# Mutating a minibinder against citrate lyase holo-[acyl-carrier protein] synthase

The target is citrate lyase holo-[acyl-carrier protein] synthase from Ruoffia.

Target sequence: MYKDEVFNGPEVSLMEMLDAREKRAFRQTQIINEHSPGSLLSVTLNIPGNIKTSLYLVGVFEEMLTVIKTKLDDVTIRFSEVLNLPTGPEAYFFVDIDSIELKKRMVALEEMHSKGRVFDLDVVKLEDGKLSSLKREEVGVGKRQCYICDRPAKECARSRKHSIEESQEAIANILLG

Starting binder sequence: NRDYKDRLKALLRRLFRLLRRAIRTGDRREIRFIRQALDFVMRAKNDDDDDDNEEDDQELQMIEDYLDANQ

Here is the predicted structure of the unmutated complex.
Amino acid sequence: MYKDEVFNGPEVSLMEMLDAREKRAFRQTQIINEHSPGSLLSVTLNIPGNIKTSLYLVGVFEEMLTVIKTKLDDVTIRFSEVLNLPTGPEAYFFVDIDSIELKKRMVALEEMHSKGRVFDLDVVKLEDGKLSSLKREEVGVGKRQCYICDRPAKECARSRKHSIEESQEAIANILLG
Amino acid sequence: NRDYKDRLKALLRRLFRLLRRAIRTGDRREIRFIRQALDFVMRAKNDDDDDDNEEDDQELQMIEDYLDANQ
Repeated sequence: MYKDEVFNGPEVSLMEMLDAREKRAFRQTQIINEHSPGSLLSVTLNIPGNIKTSLYLVGVFEEMLTVIKTKLDDVTIRFSEVLNLPTGPEAYFFVDIDSIELKKRMVALEEMHSKGRVFDLDVVKLEDGKLSSLKREEVGVGKRQCYICDRPAKECARSRKHSIEESQEAIANILLG
Repeated sequence: NRDYKDRLKALLRRLFRLLRRAIRTGDRREIRFIRQALDFVMRAKNDDDDDDNEEDDQELQMIEDYLDANQ
């Protein structure tokens, strides 16, 4: 099965996943405070399950980072960092561009690149000590589609209509197909 | 989605109950874990970002499973 070629890395626990979310938020806050003004792009994989990384997934991640840099070759990247963590690869780009324009470019990449759906390309803001991500509707674009069906991903995920294994297989088909 | 919001409210109530128990026992690692889970559920309840996806629902289910095991 294709999923066994993609999802063959280490398993991580719920505690490790939540800790990673907290550390990611702390890192985002630090980067914005140190490099402002400008815009923060935070890059992660959008995958379910307890296996968040593998040699294959790191390769896909690095490929996308190259694509991202190409889409930003007209602006200054003032800071960048790539972390290869057991909880999943993470990348950060602090860029000298308007945040709405950055979001437009990143949504276009998510929609147009063959592997873009598997990525979460977040433009992150810090306002009054609170982190938030720019939403697709702020740039006039609809919700992400479910990996498996024609429903919006948000609605499908909330209904828990598909197993983790079904989602992993769909993702593997996107990546290897 | 009212059923989803009700699910999140129920999770918050259960997490706060477990937090009070963890504080009484002084288990610092469990207190930290429950605070992290509360933060995650609160962010999901506010529905204010693009990362509400399959990954988020899986973690919500894992939190529910943890609560069921630790009642």

Every structure and outcome here comes from computational prediction, not from an assay.

## Round 1: position 47

Mutating the binder's loop from D to R at position 47 is predicted to be strongly deleterious. D47 forms a salt bridge with target K154, whereas R47 finds no stable partner, and binder E54 also loses its bridge to target R117. A positive charge probably fits poorly against this basic surface. The starting design remains the baseline.

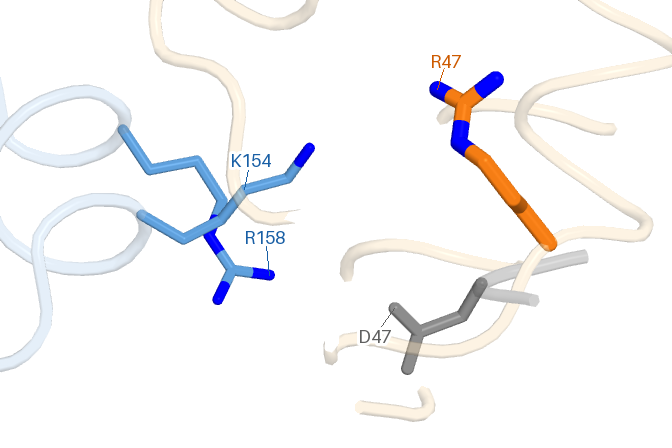
D to R at position 47 near target K154 and R158, with the old side chain in gray, the new one in orange and target residues in blue. Each close-up shows one of several predicted models, with close polar atoms joined by dashes; only those that persist from model to model count as bonds in the text.

## Round 2: position 61

With Q to N at position 61, in the binder's third helix, predicted affinity rises. Q61 hydrogen bonds to target R160. N61 rests against R160, makes a backbone hydrogen bond to it and also bonds to the backbone of target A157. The shorter amide seems better placed to reach the target's main chain. The mutation joins the baseline.

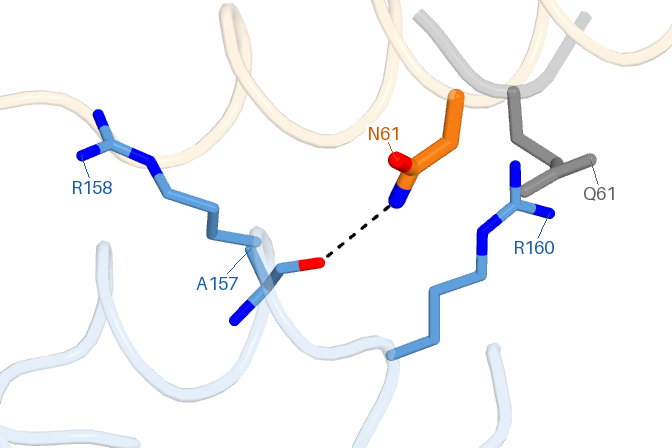
Q to N at position 61, with target A157, R158 and R160.

## Round 3: positions 33, 51 and 53

Together, F to V at position 33, D to S at position 51 and N to S at position 53 are predicted to stabilize the complex. In the second helix, the smaller V33 keeps contact with target L14 and M15 but gives up L18. In the loop, position 51 only grazes target K154 either way, while S53 replaces glancing contacts with a hydrogen bond to target D120 and a backbone bond to K154. Firmer anchoring of the loop may explain the gain, though no mutation is isolated. All three carry forward.

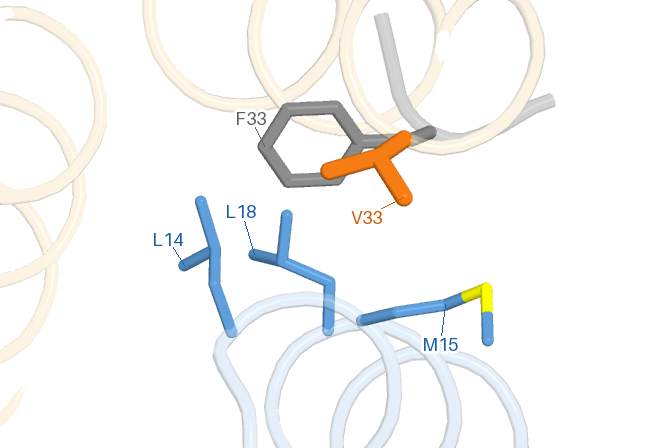
F to V at position 33, with target L14, M15 and L18.

## Round 4: positions 36 and 59

The pair Q to K at position 36 and E to I at position 59 is predicted to be beneficial. In the second helix, Q36 touches target L18 and hydrogen bonds to D19. K36 lies across target M15, L18 and D19 and forms salt bridges with D19 and E22, so its long carbon chain and charged tip appear to suit this mixed patch. In the third helix, I59 trades a salt bridge with target R21 for packing against it. Either mutation could be responsible, and both enter the baseline.

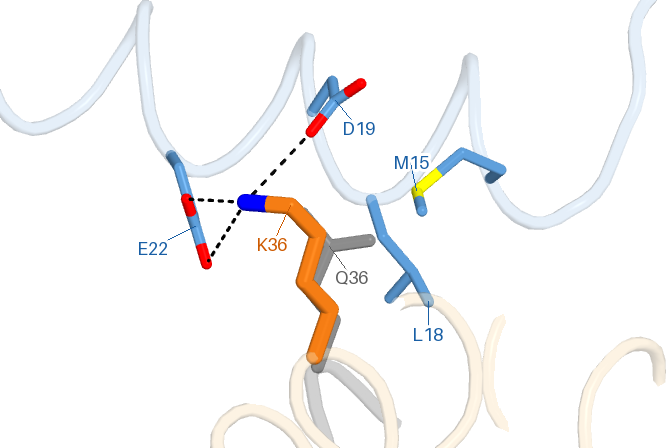
Q to K at position 36, with target M15, L18, D19 and E22.

## Round 5: positions 57 and 58

When the third helix takes D to T at position 57 and Q to F at position 58, predicted affinity falls. T57 still touches target A157 but lacks the aspartate's salt bridges to K154 and R158. F58 lies against target G49, N50 and K52, where the glutamine met P48. The lost charge, the bulky ring or both may be at fault, and neither mutation is kept.

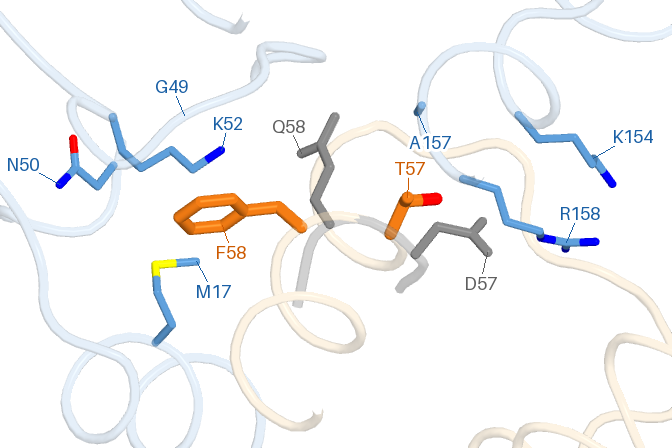
D to T at position 57 and Q to F at position 58, with target residues including G49, N50, K52, K154 and R158.

## Round 6: positions 51 and 53

Changing S to G at position 51 and S to N at position 53 is predicted to be neutral. G51 stays peripheral, and N53 makes the same hydrogen bonds to target D120 and K154 as the serine. Since the original asparagine can form these bonds too, serine at 53 is unlikely to explain round 3 by itself. The baseline is unchanged.

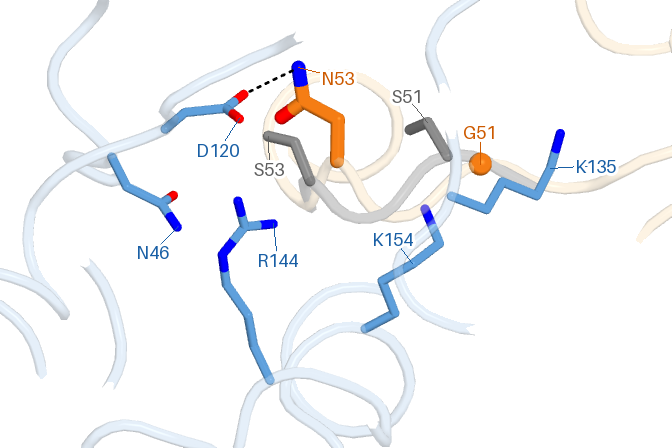
S to G at position 51 and S to N at position 53, with target N46, D120, K135, R144 and K154.

## Round 7: position 55

E to A at position 55 leaves predicted affinity about level. E55, at the start of the third helix, forms salt bridges with target R21 and R24, while alanine merely brushes target D120. These bridges seem dispensable, perhaps because binder D56 also pairs with R21. The baseline keeps E55.

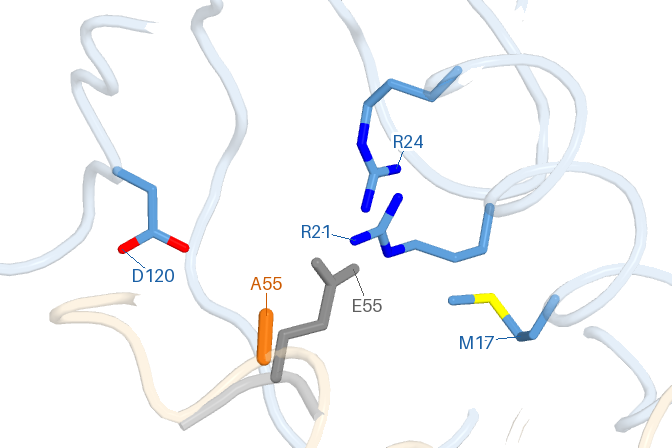
E to A at position 55, with target M17, R21, R24 and D120.

## Round 8: positions 7 and 64

R to L at position 7 with E to M at position 64 is predicted to be neutral. In the first helix, L7 loses only a faint contact with target R158. In the third, M64 leans on target R160 in place of the glutamate's salt bridge, suggesting that this charge pair contributes little. Neither mutation is adopted.

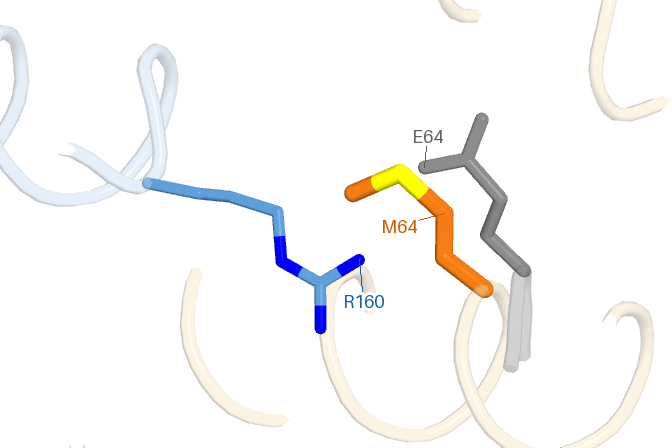
E to M at position 64, with target R160.

## Round 9: positions 55 and 64

Combining E to A at position 55 with E to M at position 64 is predicted to neither stabilize nor destabilize the complex. The glutamates' salt bridges to target R21, R24 and R160 give way to marginal contacts. Even their joint loss is tolerated, possibly because binder D56 and D65 offer acids nearby. The baseline stands.

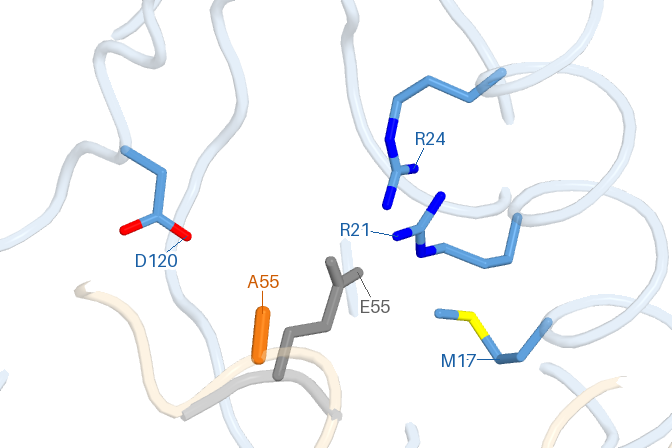
E to A at position 55, shown among target M17, R21, R24 and D120.

## Round 10: position 34

I to V at position 34, in the second helix, is predicted to be neutral. Neither side chain has a consistent contact with the target, so removing one carbon makes no evident difference at the interface. I34 stays.

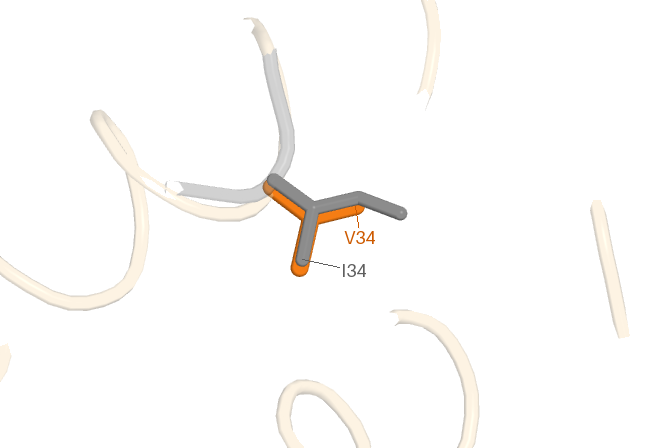
I to V at position 34, with no target residue near enough to draw.

## Round 11: positions 39 and 64

After D to K at position 39 and E to M at position 64, predicted affinity is essentially unchanged. D39, in the second helix, sits near the like charge of target E22, and K39 turns that into a salt bridge. M64 again gives up the bridge to target R160. The contacts do not explain why the better charge match brings no gain, and the pair is set aside.

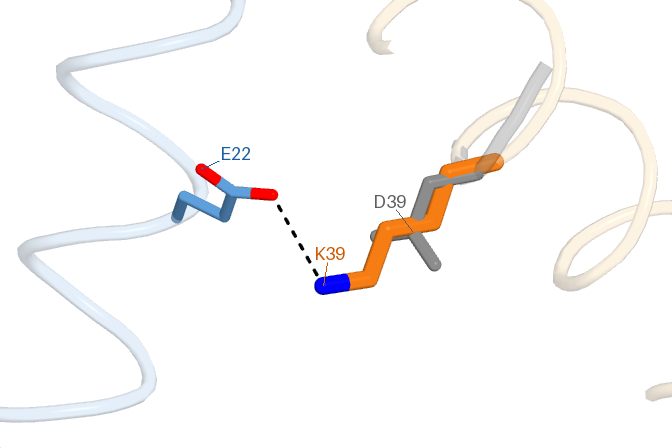
D to K at position 39, with target E22.

## Round 12: positions 54, 57 and 63

E to W at position 54, D to I at position 57 and I to Y at position 63 are together predicted to destabilize the complex severely. W54 packs broadly, including against target R144 and Y147, but loses the glutamate's hydrogen bond to N46 and salt bridge to R117. I57 touches target K154 and R158 without pairing with their charges, and Y63 meets target L14 as isoleucine does. The likeliest reading is that hydrophobic bulk cannot replace acids in this basic site, although the effects are not separated. All three are discarded.

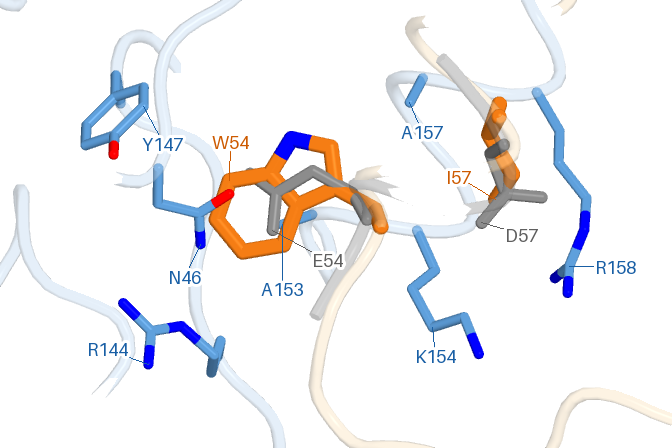
E to W at position 54 and D to I at position 57, with target N46, R144, Y147, A153, K154, A157 and R158.

## Round 13: position 58

Q to N at position 58 is predicted to be neutral. Both amides rest on target P48, so a slightly shorter polar side chain apparently serves as well. The baseline retains Q58.

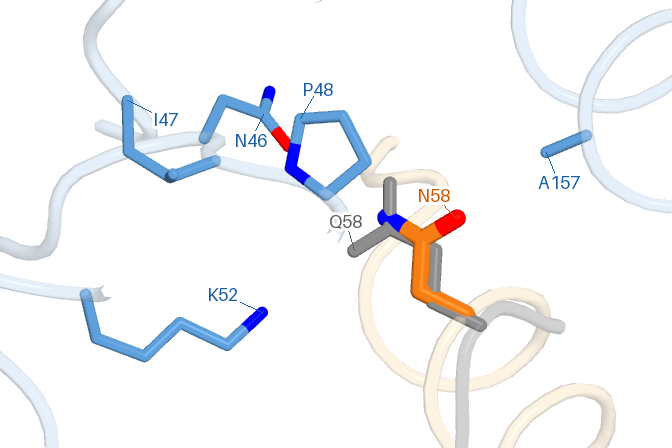
Q to N at position 58, with target N46, I47, P48, K52 and A157.

## Round 14: positions 11 and 64

With L to T at position 11 and E to M at position 64, predicted affinity holds about steady. Position 11, in the first helix, has no lasting target contact as either residue. M64 only skims target R160, and the missing salt bridge again shows no clear cost. Neither mutation carries forward.

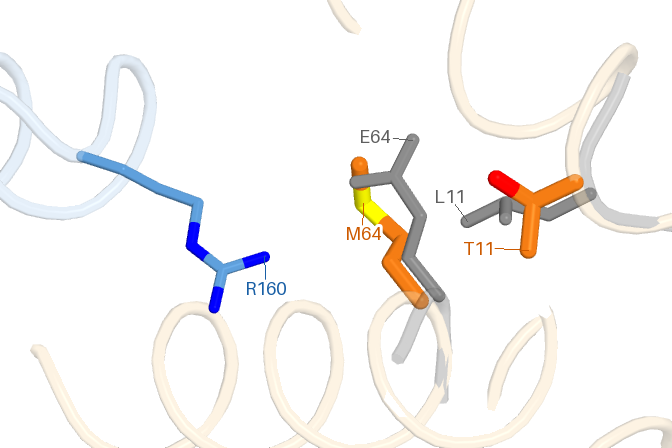
L to T at position 11 and E to M at position 64, with target R160.

## Round 15: positions 37, 58 and 59

The combination of A to V at position 37, Q to F at position 58 and I to Q at position 59 is predicted to be deleterious. V37 hardly reaches target L14 and L18. F58 extends its contacts beyond target P48 to N46, I47 and A157, and Q59 touches target L18 as well as R21. These added contacts do not explain the decline. F58 is a suspect because it also appears in round 5, but it is not tested alone. The baseline stays as it is.

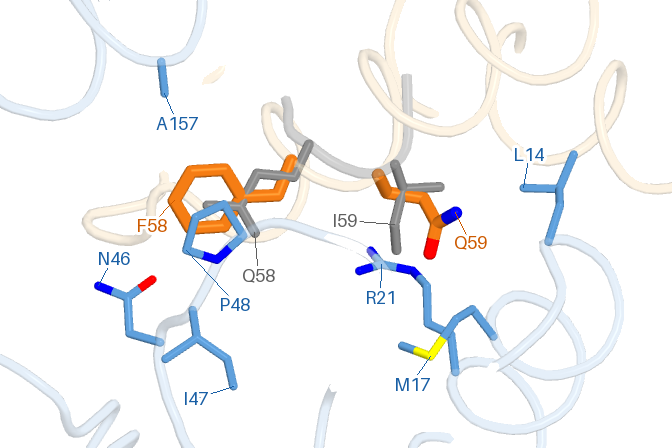
Q to F at position 58 and I to Q at position 59, with target residues including R21, N46, I47, P48 and A157.

## Round 16: positions 40, 55 and 65

F to L at position 40, E to Y at position 55 and D to K at position 65 are jointly predicted to be neutral. Position 40 shifts its packing from target L18 to R21. Y55 lies against target M17 and R21 without the glutamate's salt bridges, and K65 loses the aspartate's bridge to target R160. A new bridge between binder D39 and target R21 may offset some of the loss. None of the mutations is kept.

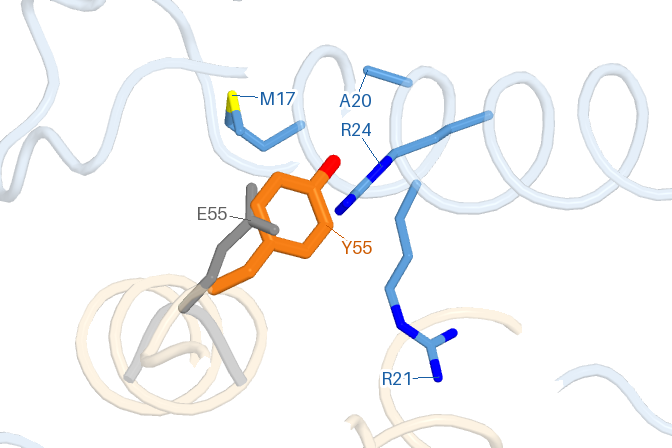
E to Y at position 55, with target M17, A20, R21 and R24.

## What the predictions favor

The best design is the baseline set in round 4, with predicted affinity far above the start and a confidently modelled interface. It carries V33, K36, S51, S53, I59 and N61.

Final binder sequence: NRDYKDRLKALLRRLFRLLRRAIRTGDRREIRVIRKALDFVMRAKNDDDDSDSEEDDQILNMIEDYLDANQ

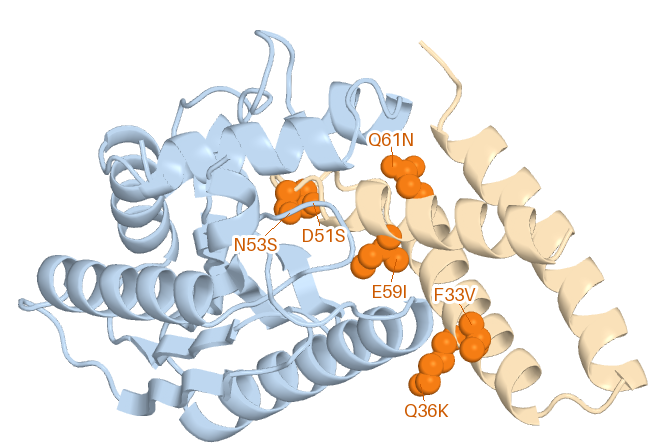
The final complex, with the target in pale blue, the binder in pale orange and side chains that differ from the start as orange spheres.

The predictions favor acids in the binder's loop and early third helix, facing the target's basic site. Binder D52 pairs with target K103, E54 with target R117, and D57 with target K154 and R158. A short amide at binder position 61, bonding to the backbone of target A157, is the only gain traced to a single mutation. Position 53 can reach target D120 as either serine or asparagine.

Along the target helix bearing L14, M15, M17 and L18, the best design places hydrophobic side chains at binder positions 33, 40, 62, 63 and 66. Lysine at 36, pairing with target D19 and E22, is favored together with isoleucine at 59. Binder positions 7, 11, 34, 39, 55, 64 and 65 tolerate the substitutions tried, so a modelled salt bridge is not always an important one.

The clearest thing to avoid is arginine at binder position 47. On the less direct evidence of combined mutations, the predictions also favor keeping the acids at 54 and 57, and an amide over an aromatic ring at 58.